Student: The target is a DinB-like domain-containing protein, or possibly one domain of it.

Its sequence is: MTAAPPQAGEYPEPIQRFIDLVPAGDILRTLHEQGTETAVYLRSLSEDLGWARPADDRWSLRELVGHMLDTERVMVAAALHFGRGHECDMPGLNAQGWVDASEYDDRTLADLCNEFEPLRAANVQMFACLDTPDWLRTGTVDGAPYTPRGIAWFLAGHTNYHMDVARAEYA

The starting binder is a nanobody, numbered sequentially along its chain: DVQLQESGGGLVQAGGSLRLSCAASGSISSLRAIGWWRQAPGKEREFVARIRNNGKIRLADSVKGRFTISIDSAENTLALQMNRLKPEDTAVYYCFAVKRRAYWGQGTQVTVSS

In silico complex, binder last:
Amino acid sequence: MTAAPPQAGEYPEPIQRFIDLVPAGDILRTLHEQGTETAVYLRSLSEDLGWARPADDRWSLRELVGHMLDTERVMVAAALHFGRGHECDMPGLNAQGWVDASEYDDRTLADLCNEFEPLRAANVQMFACLDTPDWLRTGTVDGAPYTPRGIAWFLAGHTNYHMDVARAEYA
Amino acid sequence: DVQLQESGGGLVQAGGSLRLSCAASGSISSLRAIGWWRQAPGKEREFVARIRNNGKIRLADSVKGRFTISIDSAENTLALQMNRLKPEDTAVYYCFAVKRRAYWGQGTQVTVSS
């Protein structure tokens, strides 16, 4: 089950671009290795790069990592509800508003990794405990349909997308 | 390219006060943030205080209630008023500024004697 990617209807069409970034294979292994690799990369950077922005209207690297933390929390909360059989509509993410409210710029990359790595590890364990039918239970986030499987692949792809941006535009 | 020049450091007795200044080469209003870090001998640099371009101020917990950070718009300078100084405040104090990256001054020595 965890090696079969989500099908149409398990996520909204606009997130297909993130799904497309996920390699074939076991999603639990992908998510686990990604958590470690992301933290290793970010900890290797000079803390001065935490302030870097590609342009004046773009997030700093610290804010970009903070956005990944916010996304993980919102979407895994939805995956938990749906995987437990609670068909509901969950509130969506206010990406820019939450970054603005958080002041992630004031936190070091190392400090943000100290949050990200255990957050990802705990979420992988939550997904690992889902039975096969639970992976396919459908709810909505801000009115758009998701399954826990769709969310797991979205998280992997979303992290890949932002880490590709970090490597290409911030270093 | 932002150039920063600190002044106002020196030797002071515990319980005393100092006022640090930082002159910036361009308008401070064009910066995303401006502030102070410090480095004690044998330690890593640590955050002290900063002002963001939206006016929000942050101070490290170790200096809250003792230090005040402000901008003098007419002089285009950043100031750090340091009151009730302790020997553990002894450090080189660096002005820093942020646009699309961080910029640092050369530092000014503050020594607090017991």

Which part of the target are we looking at?

Tutor: The site spans its helical residues Asp48, Trp51, Asp105 and Asp106, and its loop residues Ala52 through Asp56 and Glu103. Every structure and outcome here is computed, not measured.

Student: The first round is Val98Thr, in the binder's CDR3. What happens?

Tutor: It is predicted to bind better and becomes the running best. The starting design has no reliable placement, whereas now Thr98 rests against the target's Trp51. Threonine keeps valine's branched shape and adds a hydroxyl, though the contacts don't show why that helps.

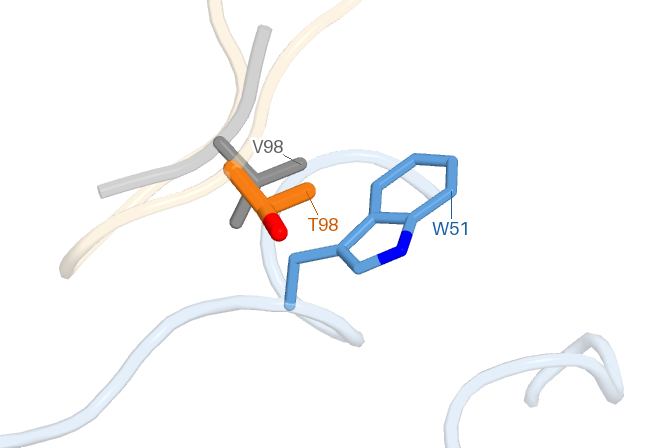
Val98Thr beside the target's Trp51, with the old side chain gray, the new one orange and target residues blue. Here and below, any dashes link polar atoms that lie close in one sampled model; only those that persist from model to model count as bonds in the text.

Student: What about Arg50Glu, in CDR2?

Tutor: That is a large predicted loss. Arg50 forms salt bridges with the target's Glu103 and Asp106, and the variant cannot be placed with confidence. A negative charge facing those acids probably repels them.

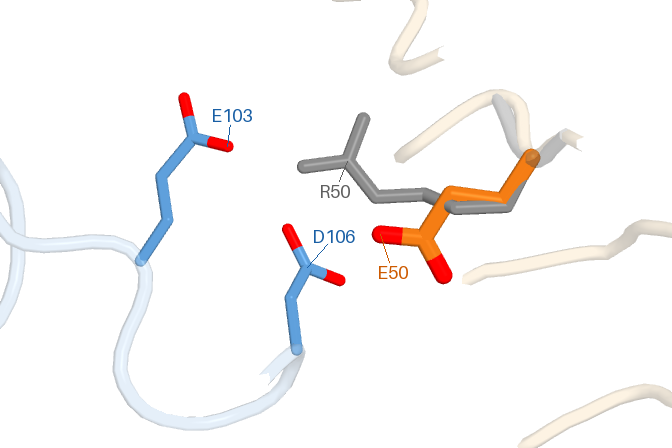
Arg50Glu laid onto the earlier pose, with the target's Glu103 and Asp106.

Student: And Phe96Tyr with Arg100His, both in CDR3?

Tutor: The pair is predicted to bind worse. Either ring at 96 lies against the target's Trp51. His100 keeps the backbone hydrogen bond to the target's Arg53 and adds a hydrogen bond to Asp56, but loses Pro54 and Ala55. That shorter reach may matter, though either substitution could be responsible.

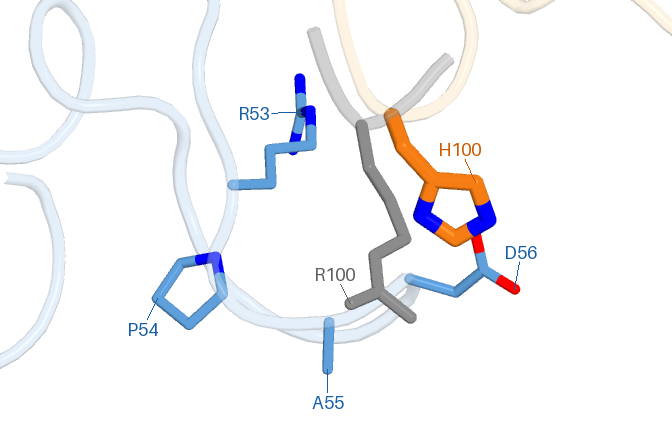
Arg100His with the target's Arg53, Pro54, Ala55 and Asp56.

Student: How do Arg32Leu in CDR1 and Arg52Lys and Arg58Tyr in CDR2 fare together?

Tutor: They make a far poorer predicted binder, with no dependable pose. In the running best, Arg32 touches the target's Arg53 and Asp56, while Arg52 and Arg58 pair with its Glu103 and Asp106, respectively. Removing two positive charges beside an acidic surface may be the cost.

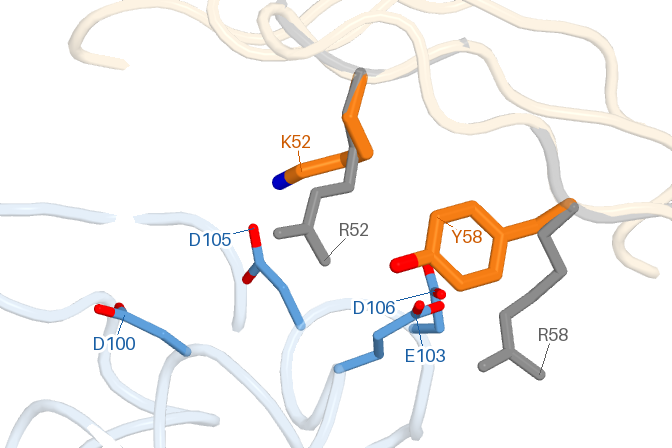
Arg52Lys and Arg58Tyr laid onto the earlier pose, with the target's Asp100, Glu103, Asp105 and Asp106.

Student: What if Lys56Arg in CDR2 comes with Arg100Lys?

Tutor: The design is predicted to bind much more weakly, and its placement becomes uncertain. The binder's Lys56 had paired with the target's Glu103, and Arg100 had followed the target's Arg53 to Asp56 loop. Both swaps preserve charge, so side-chain shape seems to matter at one position at least.

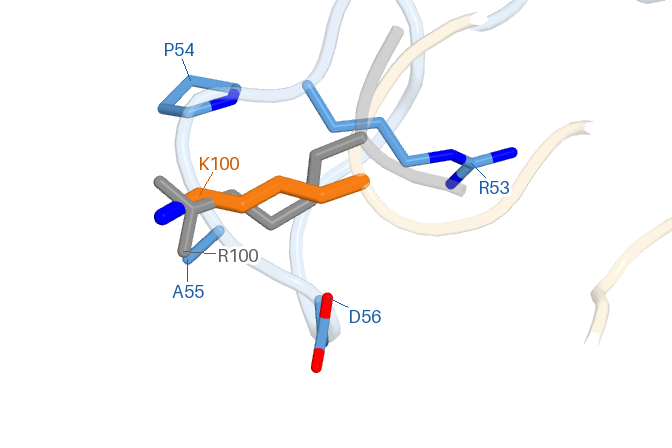
Arg100Lys with the target's loop from Arg53 to Asp56.

Student: And Arg50Leu with Arg100Gly?

Tutor: They are expected to reduce affinity sharply, and no convincing complex emerges. Leucine cannot make Arg50's salt bridges to the target's Glu103 and Asp106, and glycine has no side chain to lay against its Ala55 and Asp56. Either could contribute.

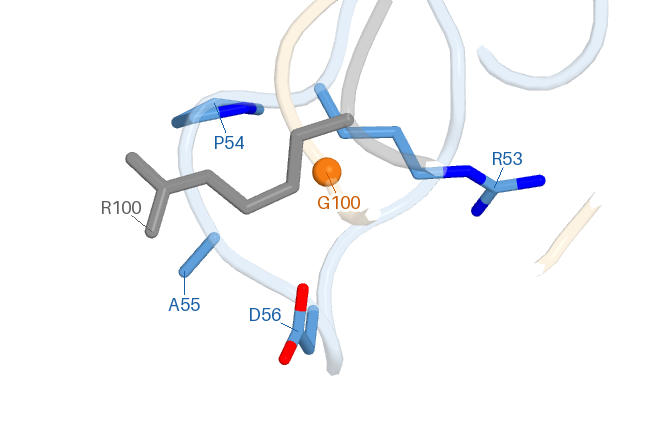
Arg100Gly with the target's Arg53, Pro54, Ala55 and Asp56.

Student: What does Lys99Arg do, in CDR3?

Tutor: It is predicted to bind more tightly and is carried forward. Lys99 only grazes the target's Arg53, but Arg99 forms a salt bridge with its Asp56. Arginine's longer reach and broad charged tip probably suit that carboxylate.

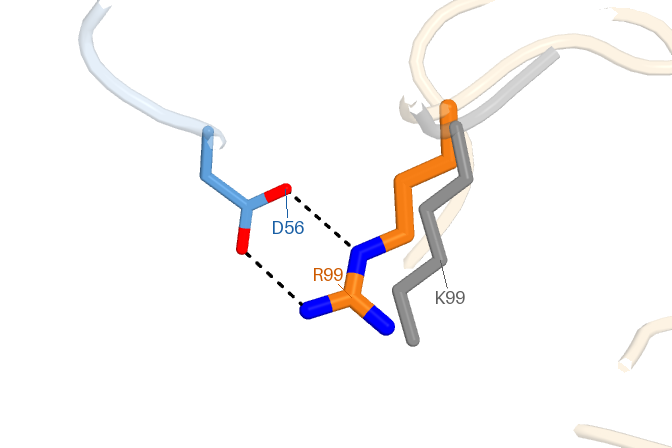
Lys99Arg with the target's Asp56.

Student: And next door, Arg100Phe?

Tutor: It is a poorer predicted binder. Phenylalanine keeps the backbone hydrogen bond to the target's Arg53 and still touches Ala55 and Asp56. The contacts don't explain the difference, though losing positive charge near Asp56 might.

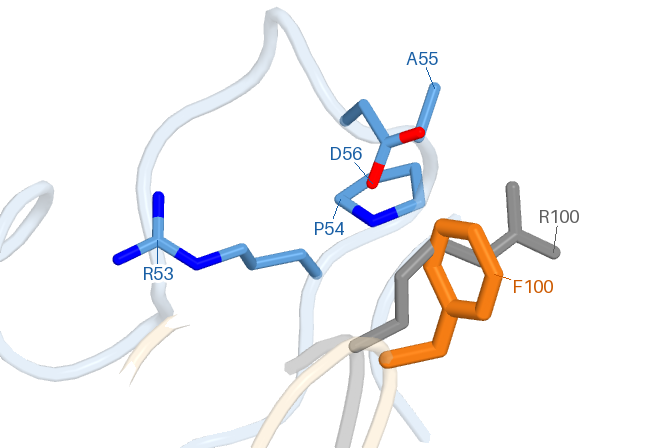
Arg100Phe with the target's loop from Arg53 to Asp56.

Student: How about Arg32Tyr, with Thr98Val and Ala102Pro in CDR3?

Tutor: The predicted loss is large. Tyr32 trades a hydrogen bond to the target's Asp56 backbone for bonds to its Arg53, Glu63 and Asp105. Val98 still touches the target's Trp51, but Pro102 meets Asp48 instead, and the binder's Trp104 also leaves Trp51. Less cover on that ring, or undoing the first round, may outweigh the new bonds.

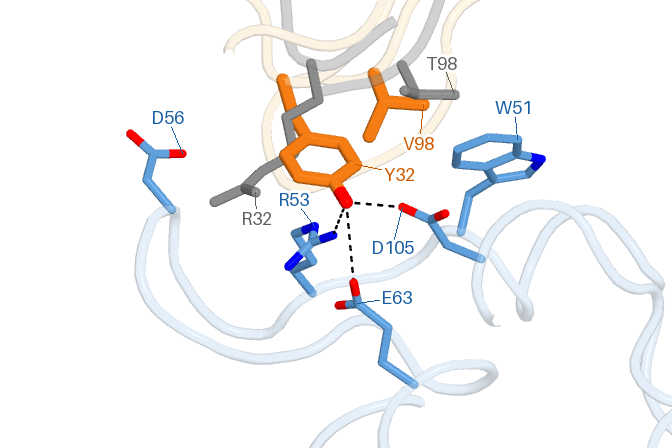
Arg32Tyr and Thr98Val with the target's Trp51, Arg53, Asp56, Glu63 and Asp105.

Student: What comes of Arg32His with Arg52Lys?

Tutor: This is a better predicted binder, and the new running best. His32 still touches the target's Arg53 and bonds to the Asp56 backbone, but no longer puts a full positive charge beside Arg53, which plausibly helps. Lys52 only brushes the target's Glu103, where Arg52 sat against it, and Arg99 now also leans on Asp56. Neither substitution can be credited alone.

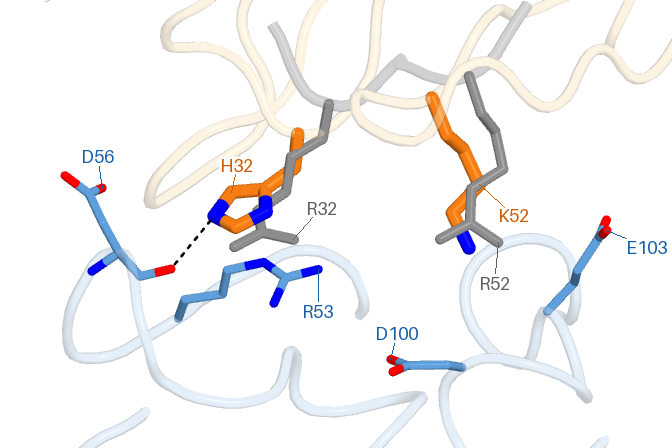
Arg32His and Arg52Lys with the target's Arg53, Asp56, Asp100 and Glu103.

Student: And Arg99Leu with Arg101Asp, in CDR3?

Tutor: They are predicted to bind far worse, leaving the pose unresolved. Leucine cannot form a salt bridge with the target's Asp56. Arg101 only skims the target's Trp51 and Ala52, but aspartate there brings negative charge toward an already acidic site, so both may hurt.

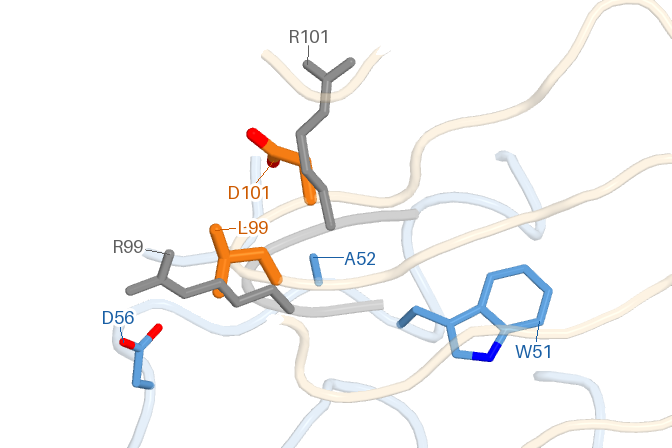
Arg99Leu and Arg101Asp with the target's Trp51, Ala52 and Asp56.

Student: What about Arg99Tyr alone?

Tutor: It is expected to reduce affinity greatly. Tyrosine still lies against the target's Asp56, but a hydrogen bond replaces the salt bridge. A neutral partner seems a poor substitute.

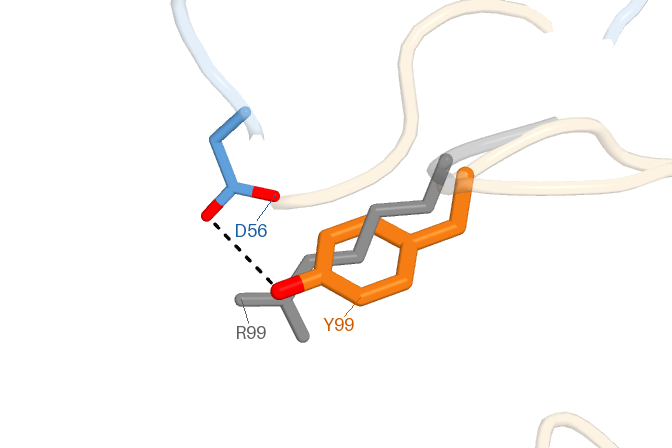
Arg99Tyr with the target's Asp56.

Student: And Arg99Thr?

Tutor: That too is a much poorer predicted binder. Threonine, probably too short, loses the target's Asp56 and hardly reaches Arg53. Added contacts with the target's Glu103 and Asp106 elsewhere apparently don't compensate.

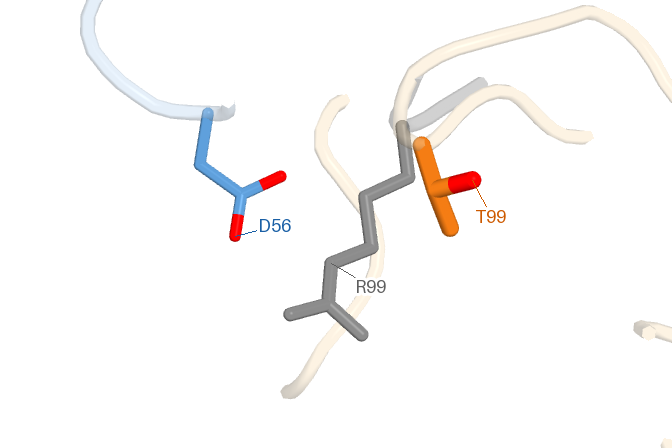
Arg99Thr with the target's Asp56.

Student: How do Ser30Asp and Ala33Lys in CDR1 fare with Arg50His?

Tutor: They give a predicted gain, and all three enter the running best. Position 30 makes no lasting contact before or after. Unlike alanine, Lys33 forms salt bridges with the target's Asp105 and Asp106 and bonds to the Asp105 backbone. His50 gives up arginine's salt bridges, but Lys52 gains one with Asp106. The lysines may take over Arg50's role, which would explain why it can go here, though no substitution is isolated.

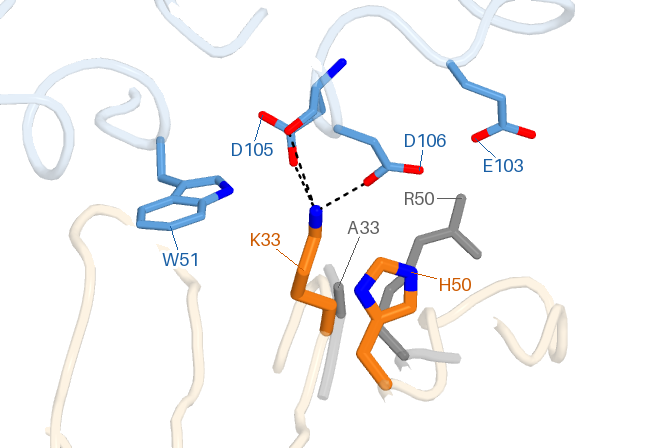
Ala33Lys and Arg50His with the target's Trp51, Glu103, Asp105 and Asp106.

Student: What does Leu31Phe do, in CDR1?

Tutor: Predicted binding is essentially unchanged, so Leu31 stays. Neither side chain keeps contact with the target, so the ring presumably has nothing to engage.

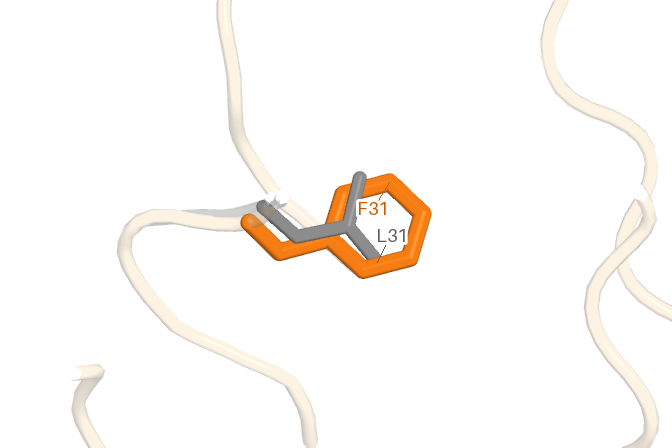
Leu31Phe, with no target residue close enough to draw.

Student: And Arg99His?

Tutor: It is predicted to bind more weakly. His99 hydrogen-bonds to the target's Asp56 but loses the salt bridge and close packing, while the binder's His32 switches its hydrogen bond from Asp56 to Arg53. Shorter and mostly neutral, histidine seems only a partial replacement.

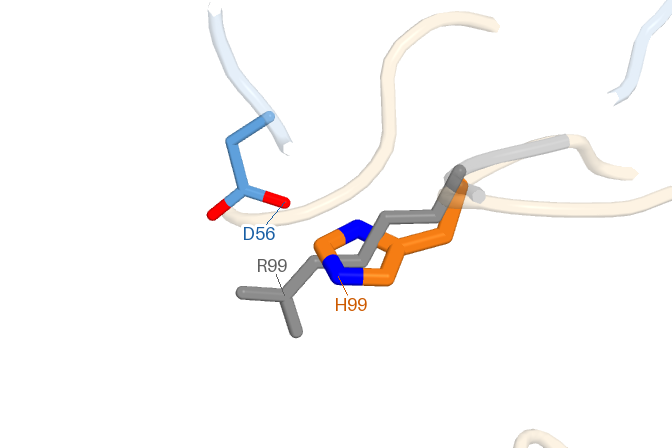
Arg99His with the target's Asp56.

Student: What about Lys52Arg, Lys56Pro and Arg99Asn together?

Tutor: They are predicted to bind much worse, with no trustworthy placement. The binder's Lys52 had paired with the target's Glu103 and Asp106, its Lys56 with Glu103, and its Arg99 with Asp56. Proline and asparagine cannot make such salt bridges, and proline may also distort CDR2.

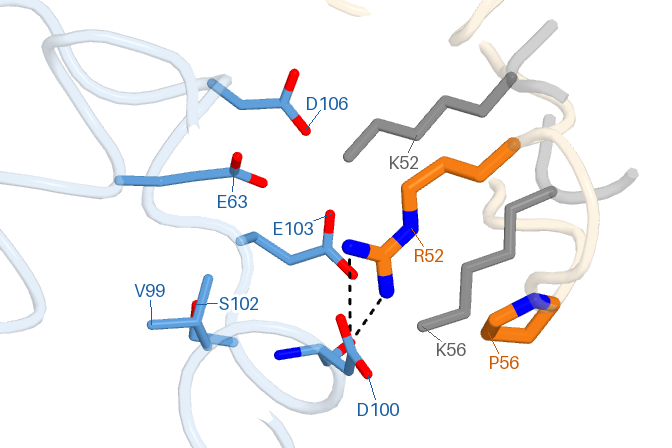
Lys52Arg and Lys56Pro with target residues including Asp100, Glu103 and Asp106.

Student: And Arg58Gly, Phe96Tyr and Arg100Lys?

Tutor: That is a large predicted loss, and the pose is again uncertain. Glycine removes Arg58's salt bridge to the target's Asp106, tyrosine adds a hydroxyl to the ring against its Trp51, and lysine replaces an arginine that now pairs with its Asp56. Their effects cannot be separated.

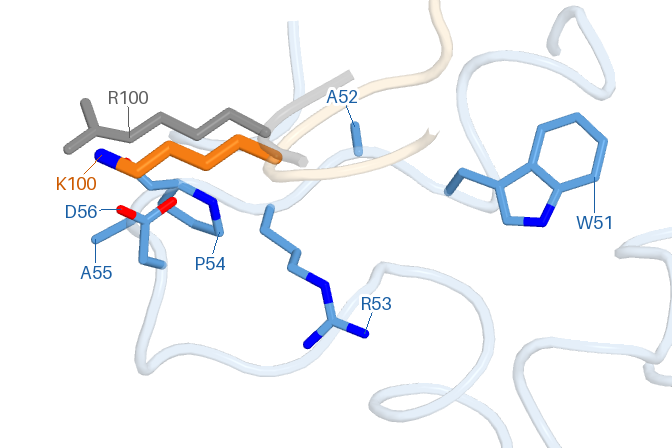
Arg100Lys laid onto the earlier pose, with the target's Trp51 through Asp56.

Student: Which design comes out best overall?

Tutor: The one carrying Ser30Asp, Arg32His, Ala33Lys, Arg50His, Arg52Lys, Val98Thr and Lys99Arg. It is predicted to bind far better than the start, with moderate confidence in its modelled interface.

Its sequence is: DVQLQESGGGLVQAGGSLRLSCAASGSISDLHKIGWWRQAPGKEREFVAHIKNNGKIRLADSVKGRFTISIDSAENTLALQMNRLKPEDTAVYYCFATRRRAYWGQGTQVTVSS

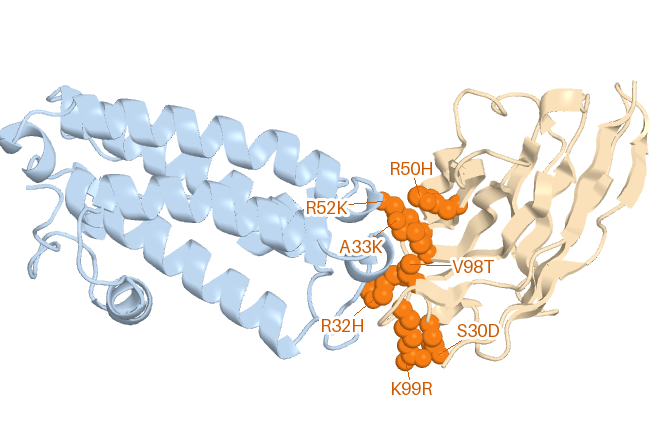
The final complex, with the target pale blue, the binder pale orange and side chains that differ from the start as orange spheres.

Student: So what does this target want from a binder?

Tutor: The predictions favor positive side chains facing the target's Glu103, Asp105 and Asp106, supplied by the binder's Lys33, Lys52, Lys56 and Arg58. At the target's Asp56 they favor arginines at binder positions 99 and 100. The clearest evidence is for Arg99, which outperforms lysine, histidine, tyrosine and threonine. Beside the target's Arg53, the binder's His32 keeps contact with less risk of repulsion.

The target's Trp51 is covered by uncharged binder residues: Phe96, Thr98, Ala102 and the framework's Trp37 and Trp104, the last also hydrogen-bonding to the target's Asp48. Here the predictions favor threonine over valine at 98.

They argue against an acid at binder position 50, neutral replacements at 99 or 100, and, less certainly, uncovering Trp51 or removing charges from CDR2 without supplying others nearby.